# Side-Chain Edits in an Antibody Fv Facing Archaeal Peptidyl-tRNA Hydrolase

## The chemical problem

The target is an archaeal peptidyl-tRNA hydrolase, an enzyme that frees peptides from tRNA. The site considered here is chemically mixed. Greasy isoleucines and an exposed tryptophan sit close to a glutamate, a lysine and an arginine, so a binder must bury nonpolar surface while giving each charge a suitable partner. The binder is an antibody Fv with a heavy chain (HC) and a light chain (LC). Its structures and binding effects are all computed estimates, and only experiments could confirm them.

Target sequence: MNSADDEIKFVVVVRKDLGMGVGKIAGQVGHACSTVVWENPDRVANWFKYGNQKKAILKVQSESELIEIIKKAQAYGIITTIIRDAGKTQIEPNTMTCCGFGPDYSTKLDRLTGHLKLL

Starting binder sequence: VH: EVQLVESGGGVVQPGRSLRLSCAASGFTLGRFNMHWVRQAPGKGPEWVAVINWSGTEAHSADSVKGRFTISRDNSFNTLYLQMNSLGPEDTAVYYCARPYSSLGNFNYAGYLAFWGQGTLVTVSS VL: QSVLTQPPSVSGAPGQRVTISCTGSSSNIGGGYLVHWYQQLPGRAPKLLIFDNNIQMSGVPDRFSGSKSGTSASLAITGLQTEDEAYYYCQSADSDSGSLVFGGGTKVTVL

Backbone model:
């Protein structure tokens, strides 16, 4: 694909159903961003260089909804960065709180997450 | 794509040593904790050792503690397992493996998403 | 020695359901550690099938499913097919040993 007009972005999908406060959400999104950069330095280079680190923060209302998106992302070859936090779940440690998708071209990511609402 | 290739296996007599290597490609080895896992014939996998991303901390299974040393050279994208004082119980296919994510500290409660094809070590008495 | 206990074998006819148990303790599965499942074909490395209790890897059919309860976990295969004949291993982490722990494996035979 000629990328001259197709933006590069990183999408983070947050579990709204967990009722996290704004500071907690910001921390979890930050964790997704730092992790994808740490794990994938070569693959994020264009996001830094040409994409201005553009981010879109979206929401879902259940773990199963998020898992379905993760499975589709894997099938599309999109990087998934699953973030878990044991501190908010008294019954099960390692509760999935959000997942990062990409960075990748906006056209490709929109097939995956274009139906979701902004957080 | 993530690729792991083990080498250095072979047939050795009890009491001898071997050094295994694992060549990594498609990712930066120094960004991930790395594991060795072995599988004896007809048995399930057995975790052997882990080393953190920088190589400053390592842990090994009690069954190999004091005999096996995991190490890494991040400049050559290579993981190592030095195996000393080998016995028949060490006969196995040895795999290097990478977790999917670097999330979490050295406490390796994750899963091993990428495995090499393994190298066979046979300790013949 | 396997920290997690699996039956050595299970069998079923094509189209049937089989279930593989994975029994641990309070130091691993019962302590809240996640369970993962691997498929191993003869002469091949283990391949991750299910991670984080119930999430299928890409390319894994929905007929493979995982669950966890108490100190135990289970892998179910519905609509059993001949290519499902393989060894299956569960894996978790263990706080007592500070290590990853595996089951001894279950051979699935398709009759």
């Amino acid at each position: 694909m000629n990328s001259a007009d197709d933006e590069i972005k990183f999408v983070v999908v947050v579990r709204k159903d967990l009722g996290m406060g704004v500071g907690k959400i910001a921390g979890q999104v930050g964790h997704a961003c730092s992790t994808v950069v740490w794990e994938n330095p070569d693959r994020v280079a264009n996001w830094f260089k040409y994409g201005n680190q553009k981010k879109a923060i979206l929401k879902v209302q259940s773990e199963s909804e998020l898992i379905e998106i993760i499975k589709k992302a894997q099938a599309y070859g999109i990087i998934t960065t699953i973030i878990r936090d044991a501190g908010k779940t008294q019954i099960e440690p390692n509760t999935m709180t959000c997942c990062g998708f990409g960075p990748d071209y906006s056209t490709k990511l929109d097939r995956l997450t274009g139906h979701l609402k902004l957080l | 794509e993530v690729q792991l290739v083990e080498s250095g296996g072979g047939v050795v007599q009890p009491g001898r040593s071997l050094r295994l290597s694992c060549a990594a490609s498609g990712f930066t080895l120094g960004r991930f904790n790395m594991h060795w896992v072995r599988q004896a014939p007809g048995k399930g996998p057995e975790w052997v050792a882990v080393i953190n991303w920088s190589g400053t901390e390592a842990h090994s299974a009690d069954s190999v503690k004091g005999r096996f040393t995991i190490s890494r050279d991040n400049s050559f994208n290579t993981l190592y397992l030095q195996m000393n004082s080998l016995g028949p119980e060490d006969t196995a296919v040895y795999y290097c493996a990478r977790p999917y994510s670097s999330l979490g500290n050295f406490n390796y409660a994750g899963y091993l998403a990428f495995w090499g094809q393994g190298t066979l070590v046979t300790v013949s008495s | 020695q396997s920290v997690l206990t699996q039956p050595p074998s299970v069998s079923g006819a094509p189209g049937q359901r089989v279930t593989i148990s994975c029994t641990g303790s309070s130091s691993n599965i019962g302590g809240g550690y996640l369970v993962h499942w691997y498929q191993q074909l003869p002469g091949r490395a283990p391949k991750l099938l299910i991670f984080d209790n119930n999430i299928q890897m890409s390319g894994v059919p929905d007929r493979f499913s995982g669950s966890k309860s108490g100190t135990s976990a289970s892998l179910a295969i519905t609509g059993l097919q001949t290519e499902d004949e393989a060894y299956y291993y569960c894996q978790s982490a263990d706080s007592d040993s500070g290590s990853l722990v595996f089951g001894g494996g279950t051979k699935v035979t398709v009759l």

Residues are numbered sequentially along each chain, not by an antibody scheme. In the starting model, HC R31 and HC W53 sit against target W38, while HC S101 and HC S102 hydrogen-bond to target E39. HC L103 packs against target T35 and I83. On the light chain, I55 covers target I67, Q56 hydrogen-bonds to target K71, and D52 forms a salt bridge with target R84. Each round edits the template, meaning the best design so far by prediction.

## Round 1: HC Y100→R with LC I55→M

The Y100→R/I55→M double mutant is predicted to bind the target far less avidly than the template. In the template, HC Y100, in CDR-H3, hydrogen-bonds to target T80, and LC I55, in CDR-L2, packs against target I67. The model finds no reliable placement for the double mutant, so its new contacts cannot be read. The contacts therefore do not explain the loss or show which edit causes it. The starting design remains the template.

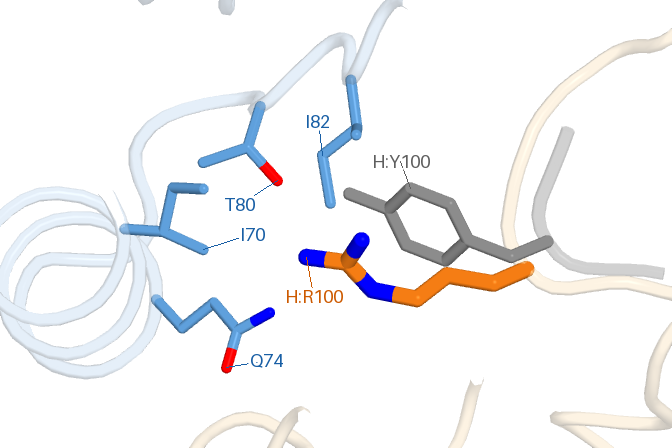
HC Y100→R laid onto the earlier design's pose, near target I70, Q74, T80 and I82; the old side chain is gray, the new one orange and the target's residues blue. Only one of the repeated predictions is pictured each time, with dashes for its possible hydrogen bonds; the description keeps to bonds found in a majority of the models.

## Round 2: LC Y33→Q with LC Q56→E

The predicted grip of the Y33→Q/Q56→E variant on the target tightens. LC Y33, in CDR-L1, has no lasting contact with the target, and its glutamine replacement only grazes target N94. The clearer change is in CDR-L2, where the hydrogen bond from Q56 to target K71 becomes a salt bridge from E56. A negative side chain probably suits the positive lysine better than a neutral one, although the two edits are not tested apart. Both Q33 and E56 enter the template.

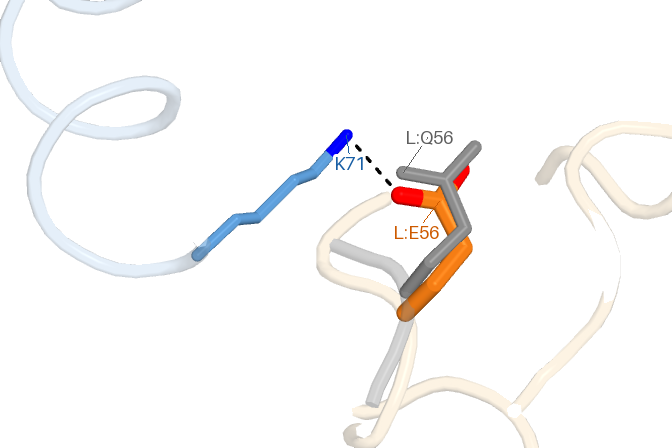
LC Q56→E beside target K71.

## Round 3: HC Y100→G with LC I55→E

The outcome of Y100→G with I55→E for engagement of the target is predicted to be a large loss. HC Y100 now makes only slight contact with target T80, while LC I55 still packs against target I67. The variant has no dependable modelled pose. A charged glutamate is probably a poor partner for I67, but nonpolar methionine also fails in round 1, so polarity cannot be the whole account. The paired HC edit leaves the cause open, and the template stays as it is.

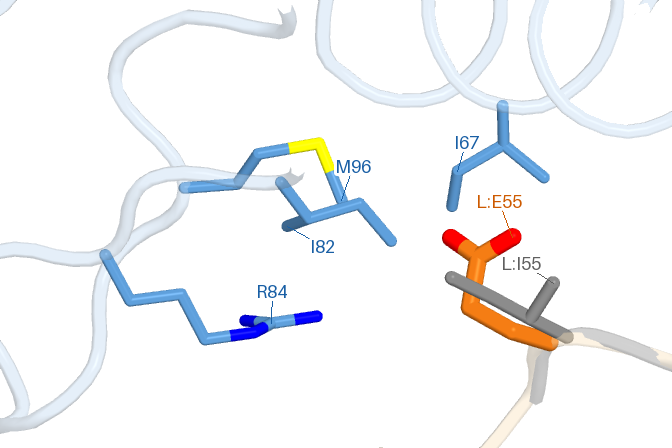
LC I55→E laid onto the earlier design's pose, near target I67, I82, R84 and M96.

## Round 4: HC L103→Y

The L103→Y mutant is predicted to bind the target more avidly than the template. HC L103, in CDR-H3, packs against target T35 and I83. Y103 keeps the contact with I83 but exchanges T35 for target H31. The tyrosine ring can probably pair with the histidine ring while still covering the isoleucine. This edit is made alone, so the predicted gain belongs to it, and Y103 joins the template.

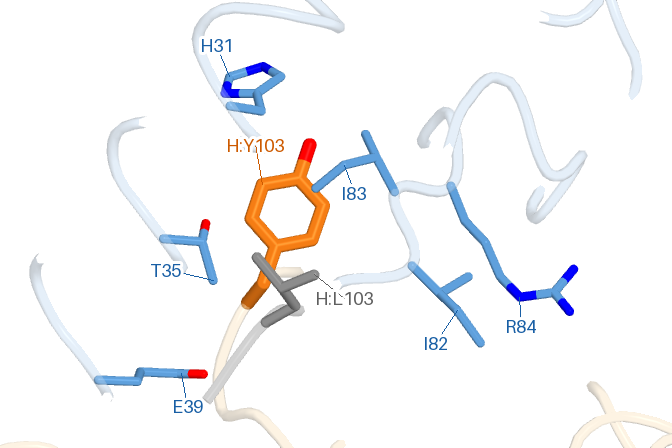
HC L103→Y near target H31, T35, E39, I82, I83 and R84.

## Round 5: HC Y100→S with HC S102→I

The predicted grip of the Y100→S/S102→I variant on the target neither tightens nor loosens. HC Y100 makes only light contact with target E39, I79 and T80, and S100 retains just the touch on E39. At the neighboring CDR-H3 position, I102 keeps the backbone hydrogen bond to E39 and adds packing against target W38 and E39. LC S58 also gains a backbone hydrogen bond to target Q74. The added nonpolar cover may offset what the smaller S100 gives up. Neither edit is carried forward.

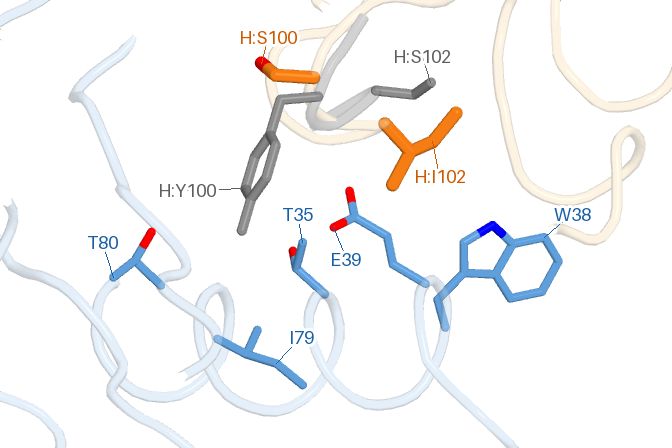
HC Y100→S and HC S102→I near target T35, W38, E39, I79 and T80.

## Round 6: HC R31→Y with LC N54→S

The outcome of R31→Y with N54→S for engagement of the target is predicted to be a loss. HC R31, in CDR-H1, holds target W38 in three ways: its backbone hydrogen-bonds to W38, its side chain hydrogen-bonds to the W38 backbone, and it packs against the ring. Y31 keeps the backbone bond and the packing, and adds contact with target P41, but the side-chain hydrogen bond disappears. That missing bond is a likely reason for the loss. LC N54, in CDR-L2, lightly touches target I67 and K71, as does S54. R31 and N54 both stay.

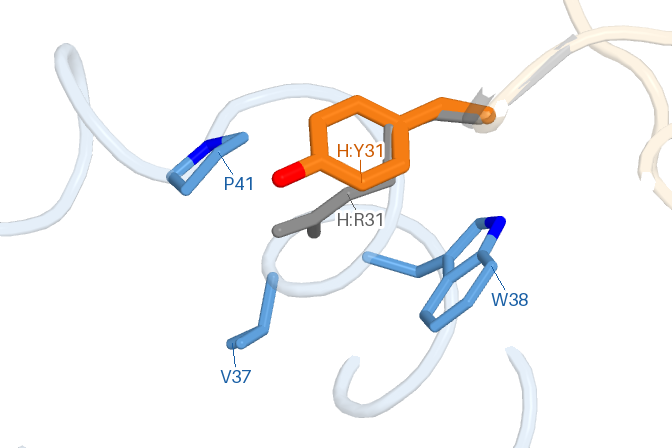
HC R31→Y near target V37, W38 and P41.

## Round 7: HC G30→S with HC Y103→N

The G30→S/Y103→N double mutant is predicted to bind the target just as the template does. HC position 30, in CDR-H1, grazes target W38 with either residue. At position 103 the contacts change in kind: Y103 packs against target H31 and I83, whereas N103 makes backbone hydrogen bonds to H31 and E39 and a side-chain hydrogen bond to H31. The new polar contacts may make up for the lost packing. The template keeps G30 and Y103.

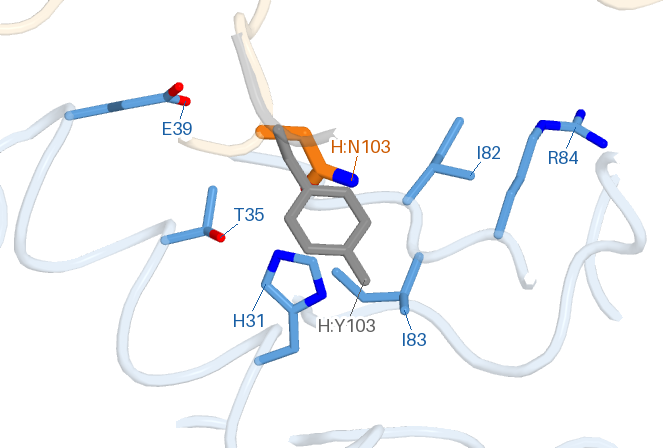
HC Y103→N near target H31, T35, E39, I82, I83 and R84.

## Round 8: LC D52→S

The predicted grip of the D52→S variant on the target loosens. LC D52, in CDR-L2, packs against target R84 and forms a salt bridge with it. S52 still hydrogen-bonds to R84, but it is smaller and carries no charge to balance the arginine. The loss of that charge pairing probably accounts for the result, and since the edit is made alone, the effect is its own. D52 stays in the template.

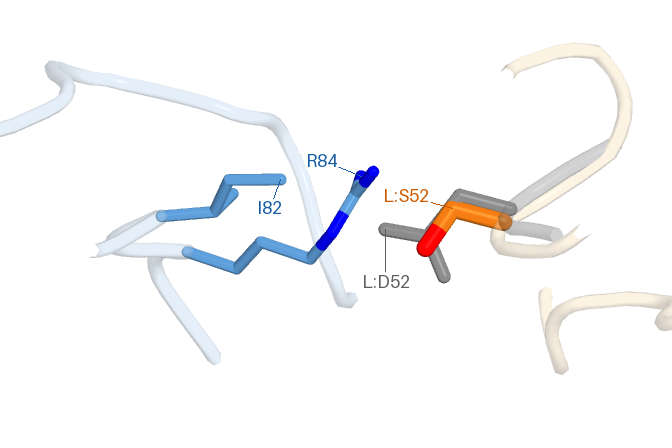
LC D52→S near target I82 and R84.

## Round 9: HC Y103→W with LC I55→N

The outcome of Y103→W with I55→N for engagement of the target is predicted to be a large loss. In the template, HC Y103 packs against target H31 and I83, and LC I55 against target I67. The double mutant has no trustworthy modelled pose, so its replacement contacts are unknown. Tryptophan may be too bulky for its place, or polar asparagine may serve I67 poorly, but the pairing cannot tell these apart. Both template residues remain.

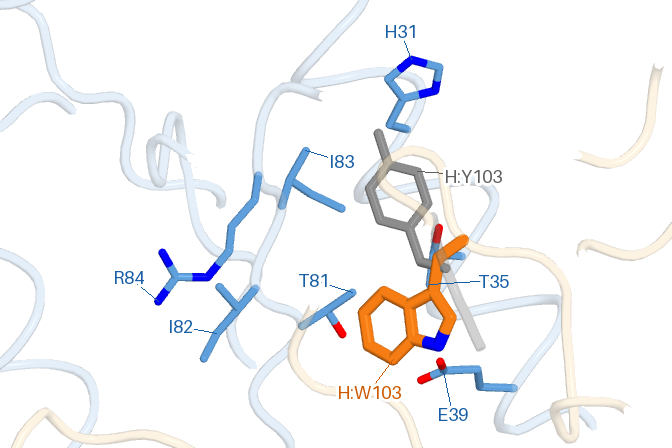
HC Y103→W near target H31, T35, E39, T81, I82, I83 and R84.

## Round 10: LC E56→H

The E56→H mutant is predicted to bind the target less avidly than the template. LC E56 forms a salt bridge with target K71, whereas H56 only packs against that lysine. Histidine has no negative charge to offer, which probably explains the loss. As a single edit, this round supports glutamate at position 56 more directly than round 2 does, and E56 stays.

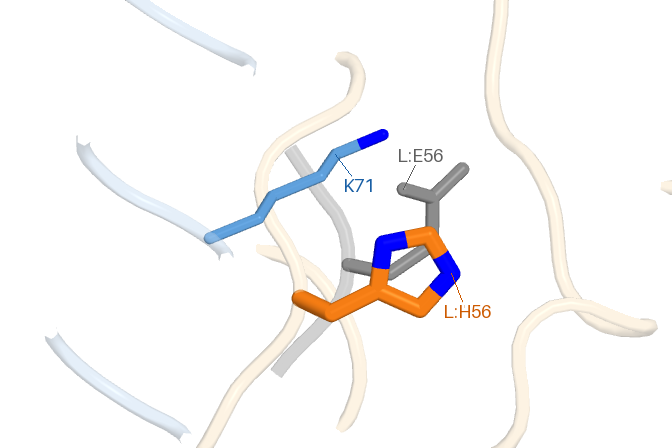
LC E56→H beside target K71.

## Round 11: HC R31→W with HC W53→F

The predicted grip of the R31→W/W53→F variant on the target loosens greatly. W31 keeps the backbone hydrogen bond to target W38 and packs against target P41, but it loses both the side-chain hydrogen bond and the packing that R31 gives to W38. In CDR-H2, F53 packs against W38 as W53 does, and HC S102 gains packing against target E39. The lost R31 contacts are the likelier cause, though the pair is not separated. R31 and W53 remain in the template.

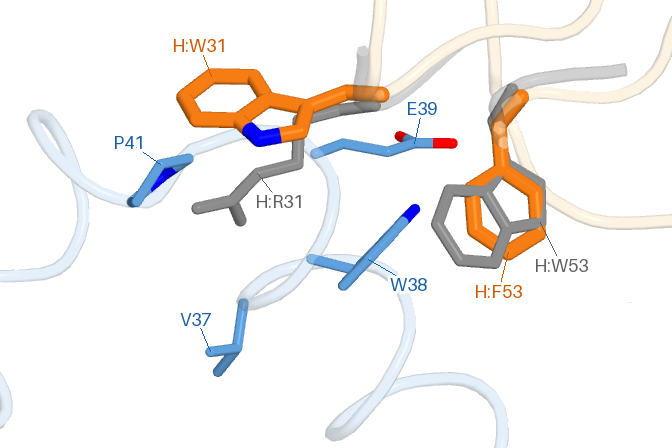
HC R31→W and HC W53→F near target V37, W38, E39 and P41.

## Round 12: HC T28→P with HC W53→F

The outcome of T28→P with W53→F for engagement of the target is predicted to be an improvement. HC T28, in CDR-H1, has no lasting contact with the target, while P28 packs against target P41. F53 preserves the packing against target W38. The new nonpolar contact at P41 may contribute to the gain, but the edits arrive together and neither can claim it alone. P28 and F53 both enter the template.

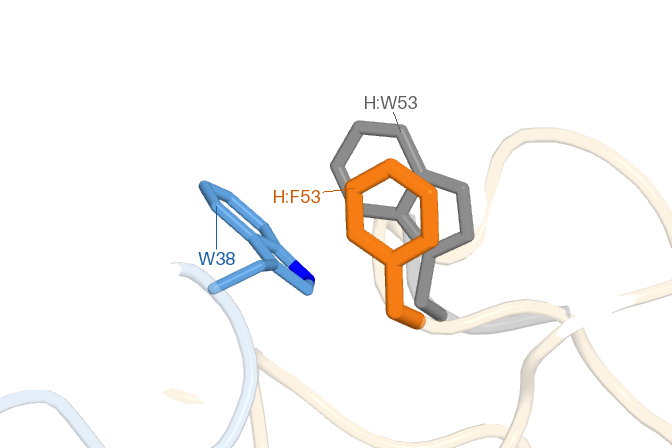
HC W53→F beside target W38.

## Round 13: HC P28→Y with HC F53→L

The P28→Y/F53→L double mutant is predicted to bind the target less avidly than the template. Y28 loses the packing that P28 makes against target P41. L53 still packs against target W38, but without an aromatic ring. Losing the contact with P41 is a plausible reason, although the change at position 53 may also matter. P28 and F53 stay.

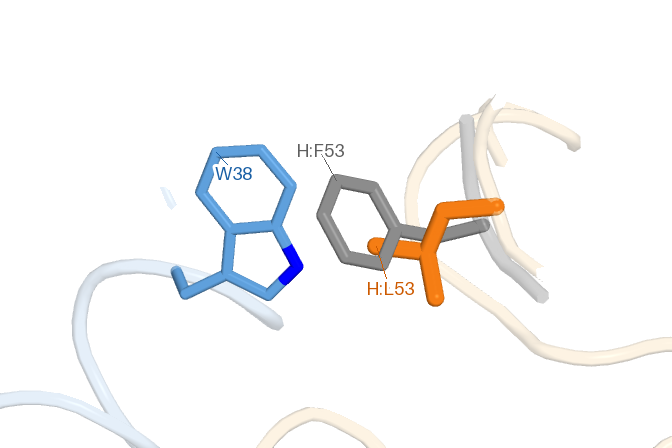
HC F53→L beside target W38.

## Round 14: HC S101→D with LC G32→R

The predicted grip of the S101→D/G32→R variant on the target loosens greatly. HC S101, in CDR-H3, hydrogen-bonds to target E39, and LC G32, in CDR-L1, makes a backbone hydrogen bond to target N94. The model gives no dependable pose for the double mutant. Aspartate would bring a second negative charge to E39, a likely source of repulsion, but the large arginine at position 32 could be equally at fault. S101 and G32 are retained.

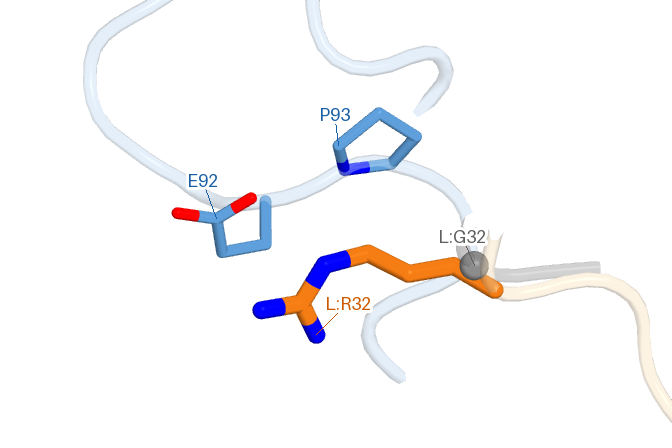
LC G32→R near target E92 and P93.

## Round 15: HC Y100→R with LC D96→N and LC S99→A

The outcome of Y100→R with D96→N and S99→A for engagement of the target is predicted to be an improvement. HC Y100 only grazes target E39 and T80, whereas R100 hydrogen-bonds to target Q74 and T80. LC E56 also gains a backbone hydrogen bond to Q74. The two CDR-L3 edits have no lasting target contact before or after. Arginine's long polar side chain probably helps here, yet the same HC edit accompanies a large loss in round 1, so its value may depend on its setting. R100, N96 and A99 all enter the template.

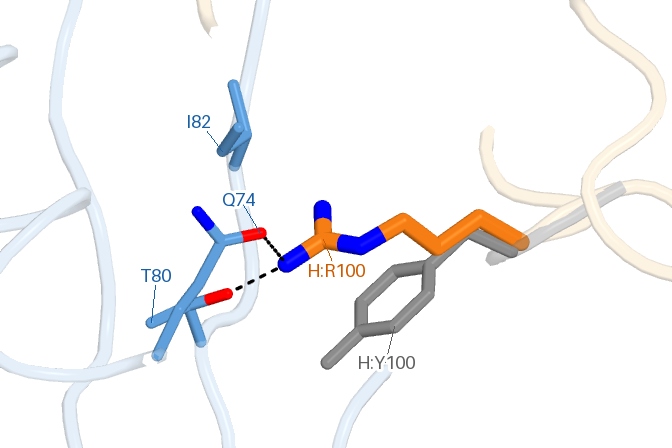
HC Y100→R near target Q74, T80 and I82.

## Round 16: HC S54→D with HC T56→S and LC D94→E

The S54→D/T56→S/D94→E triple mutant is predicted to bind the target just as the template does. The two CDR-H2 positions and the CDR-L3 position make no lasting contact with the target, whichever residues they carry. With no contact gained or lost, an unchanged prediction is unsurprising. The template is kept without these edits.

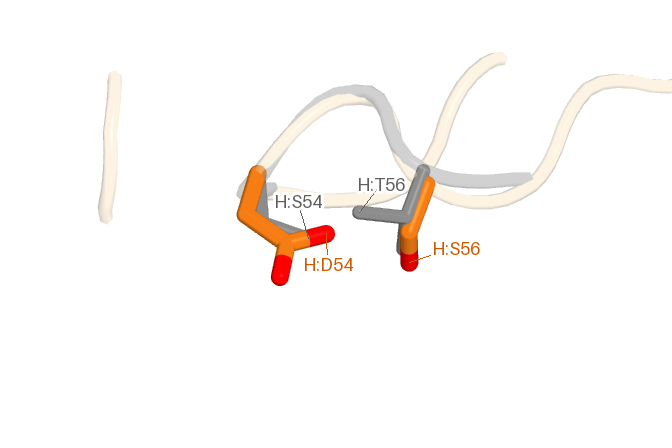
HC S54→D and HC T56→S, with no target residue close enough to be drawn.

## The overall best design

The best design is the template that emerges from round 15. Relative to the start, it carries HC P28, F53, R100 and Y103, and LC Q33, E56, N96 and A99. Its predicted improvement over the start is large, and its modelled interface is confident.

Final binder sequence: VH: EVQLVESGGGVVQPGRSLRLSCAASGFPLGRFNMHWVRQAPGKGPEWVAVINFSGTEAHSADSVKGRFTISRDNSFNTLYLQMNSLGPEDTAVYYCARPRSSYGNFNYAGYLAFWGQGTLVTVSS VL: QSVLTQPPSVSGAPGQRVTISCTGSSSNIGGGQLVHWYQQLPGRAPKLLIFDNNIEMSGVPDRFSGSKSGTSASLAITGLQTEDEAYYYCQSADSNSGALVFGGGTKVTVL

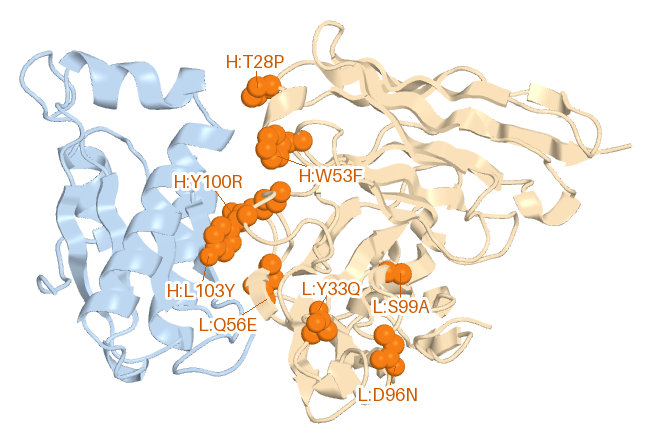
The whole final complex, with the target in pale blue, the binder in pale orange and the side chains that differ from the start as orange spheres.

## What this target wants from a binder

The predictions favor answering the target's charges directly. Target R84 wants an acid, supplied by LC D52, and the single edit to serine is a predicted loss. Target K71 likewise favors LC E56, since histidine there is a predicted loss when tested alone. Near target E39, small HC S101 and S102 provide hydrogen bonds. Adding an acid at 101 looks risky, though that evidence comes from a paired edit, while isoleucine at 102 appears tolerable alongside Y100→S.

Around target W38, HC R31 is best kept: tyrosine and tryptophan both lose its side-chain hydrogen bond and both accompany predicted losses. An aromatic residue at HC 53 suits the same tryptophan, with leucine less promising, and proline at HC 28 adds cover at target P41. The evidence at 28 and 53 comes only from combined edits.

HC 103 favors tyrosine over leucine against target H31 and I83. Asparagine may be an acceptable polar alternative, and tryptophan is a doubtful one. LC I55, over target I67, is best left alone: methionine, glutamate and asparagine all accompany large predicted losses, though always beside a CDR-H3 edit. At HC 100, arginine can reach target Q74 and T80, but its mixed record calls for testing it in context. Edits far from the target, as in round 16, offer little predicted leverage.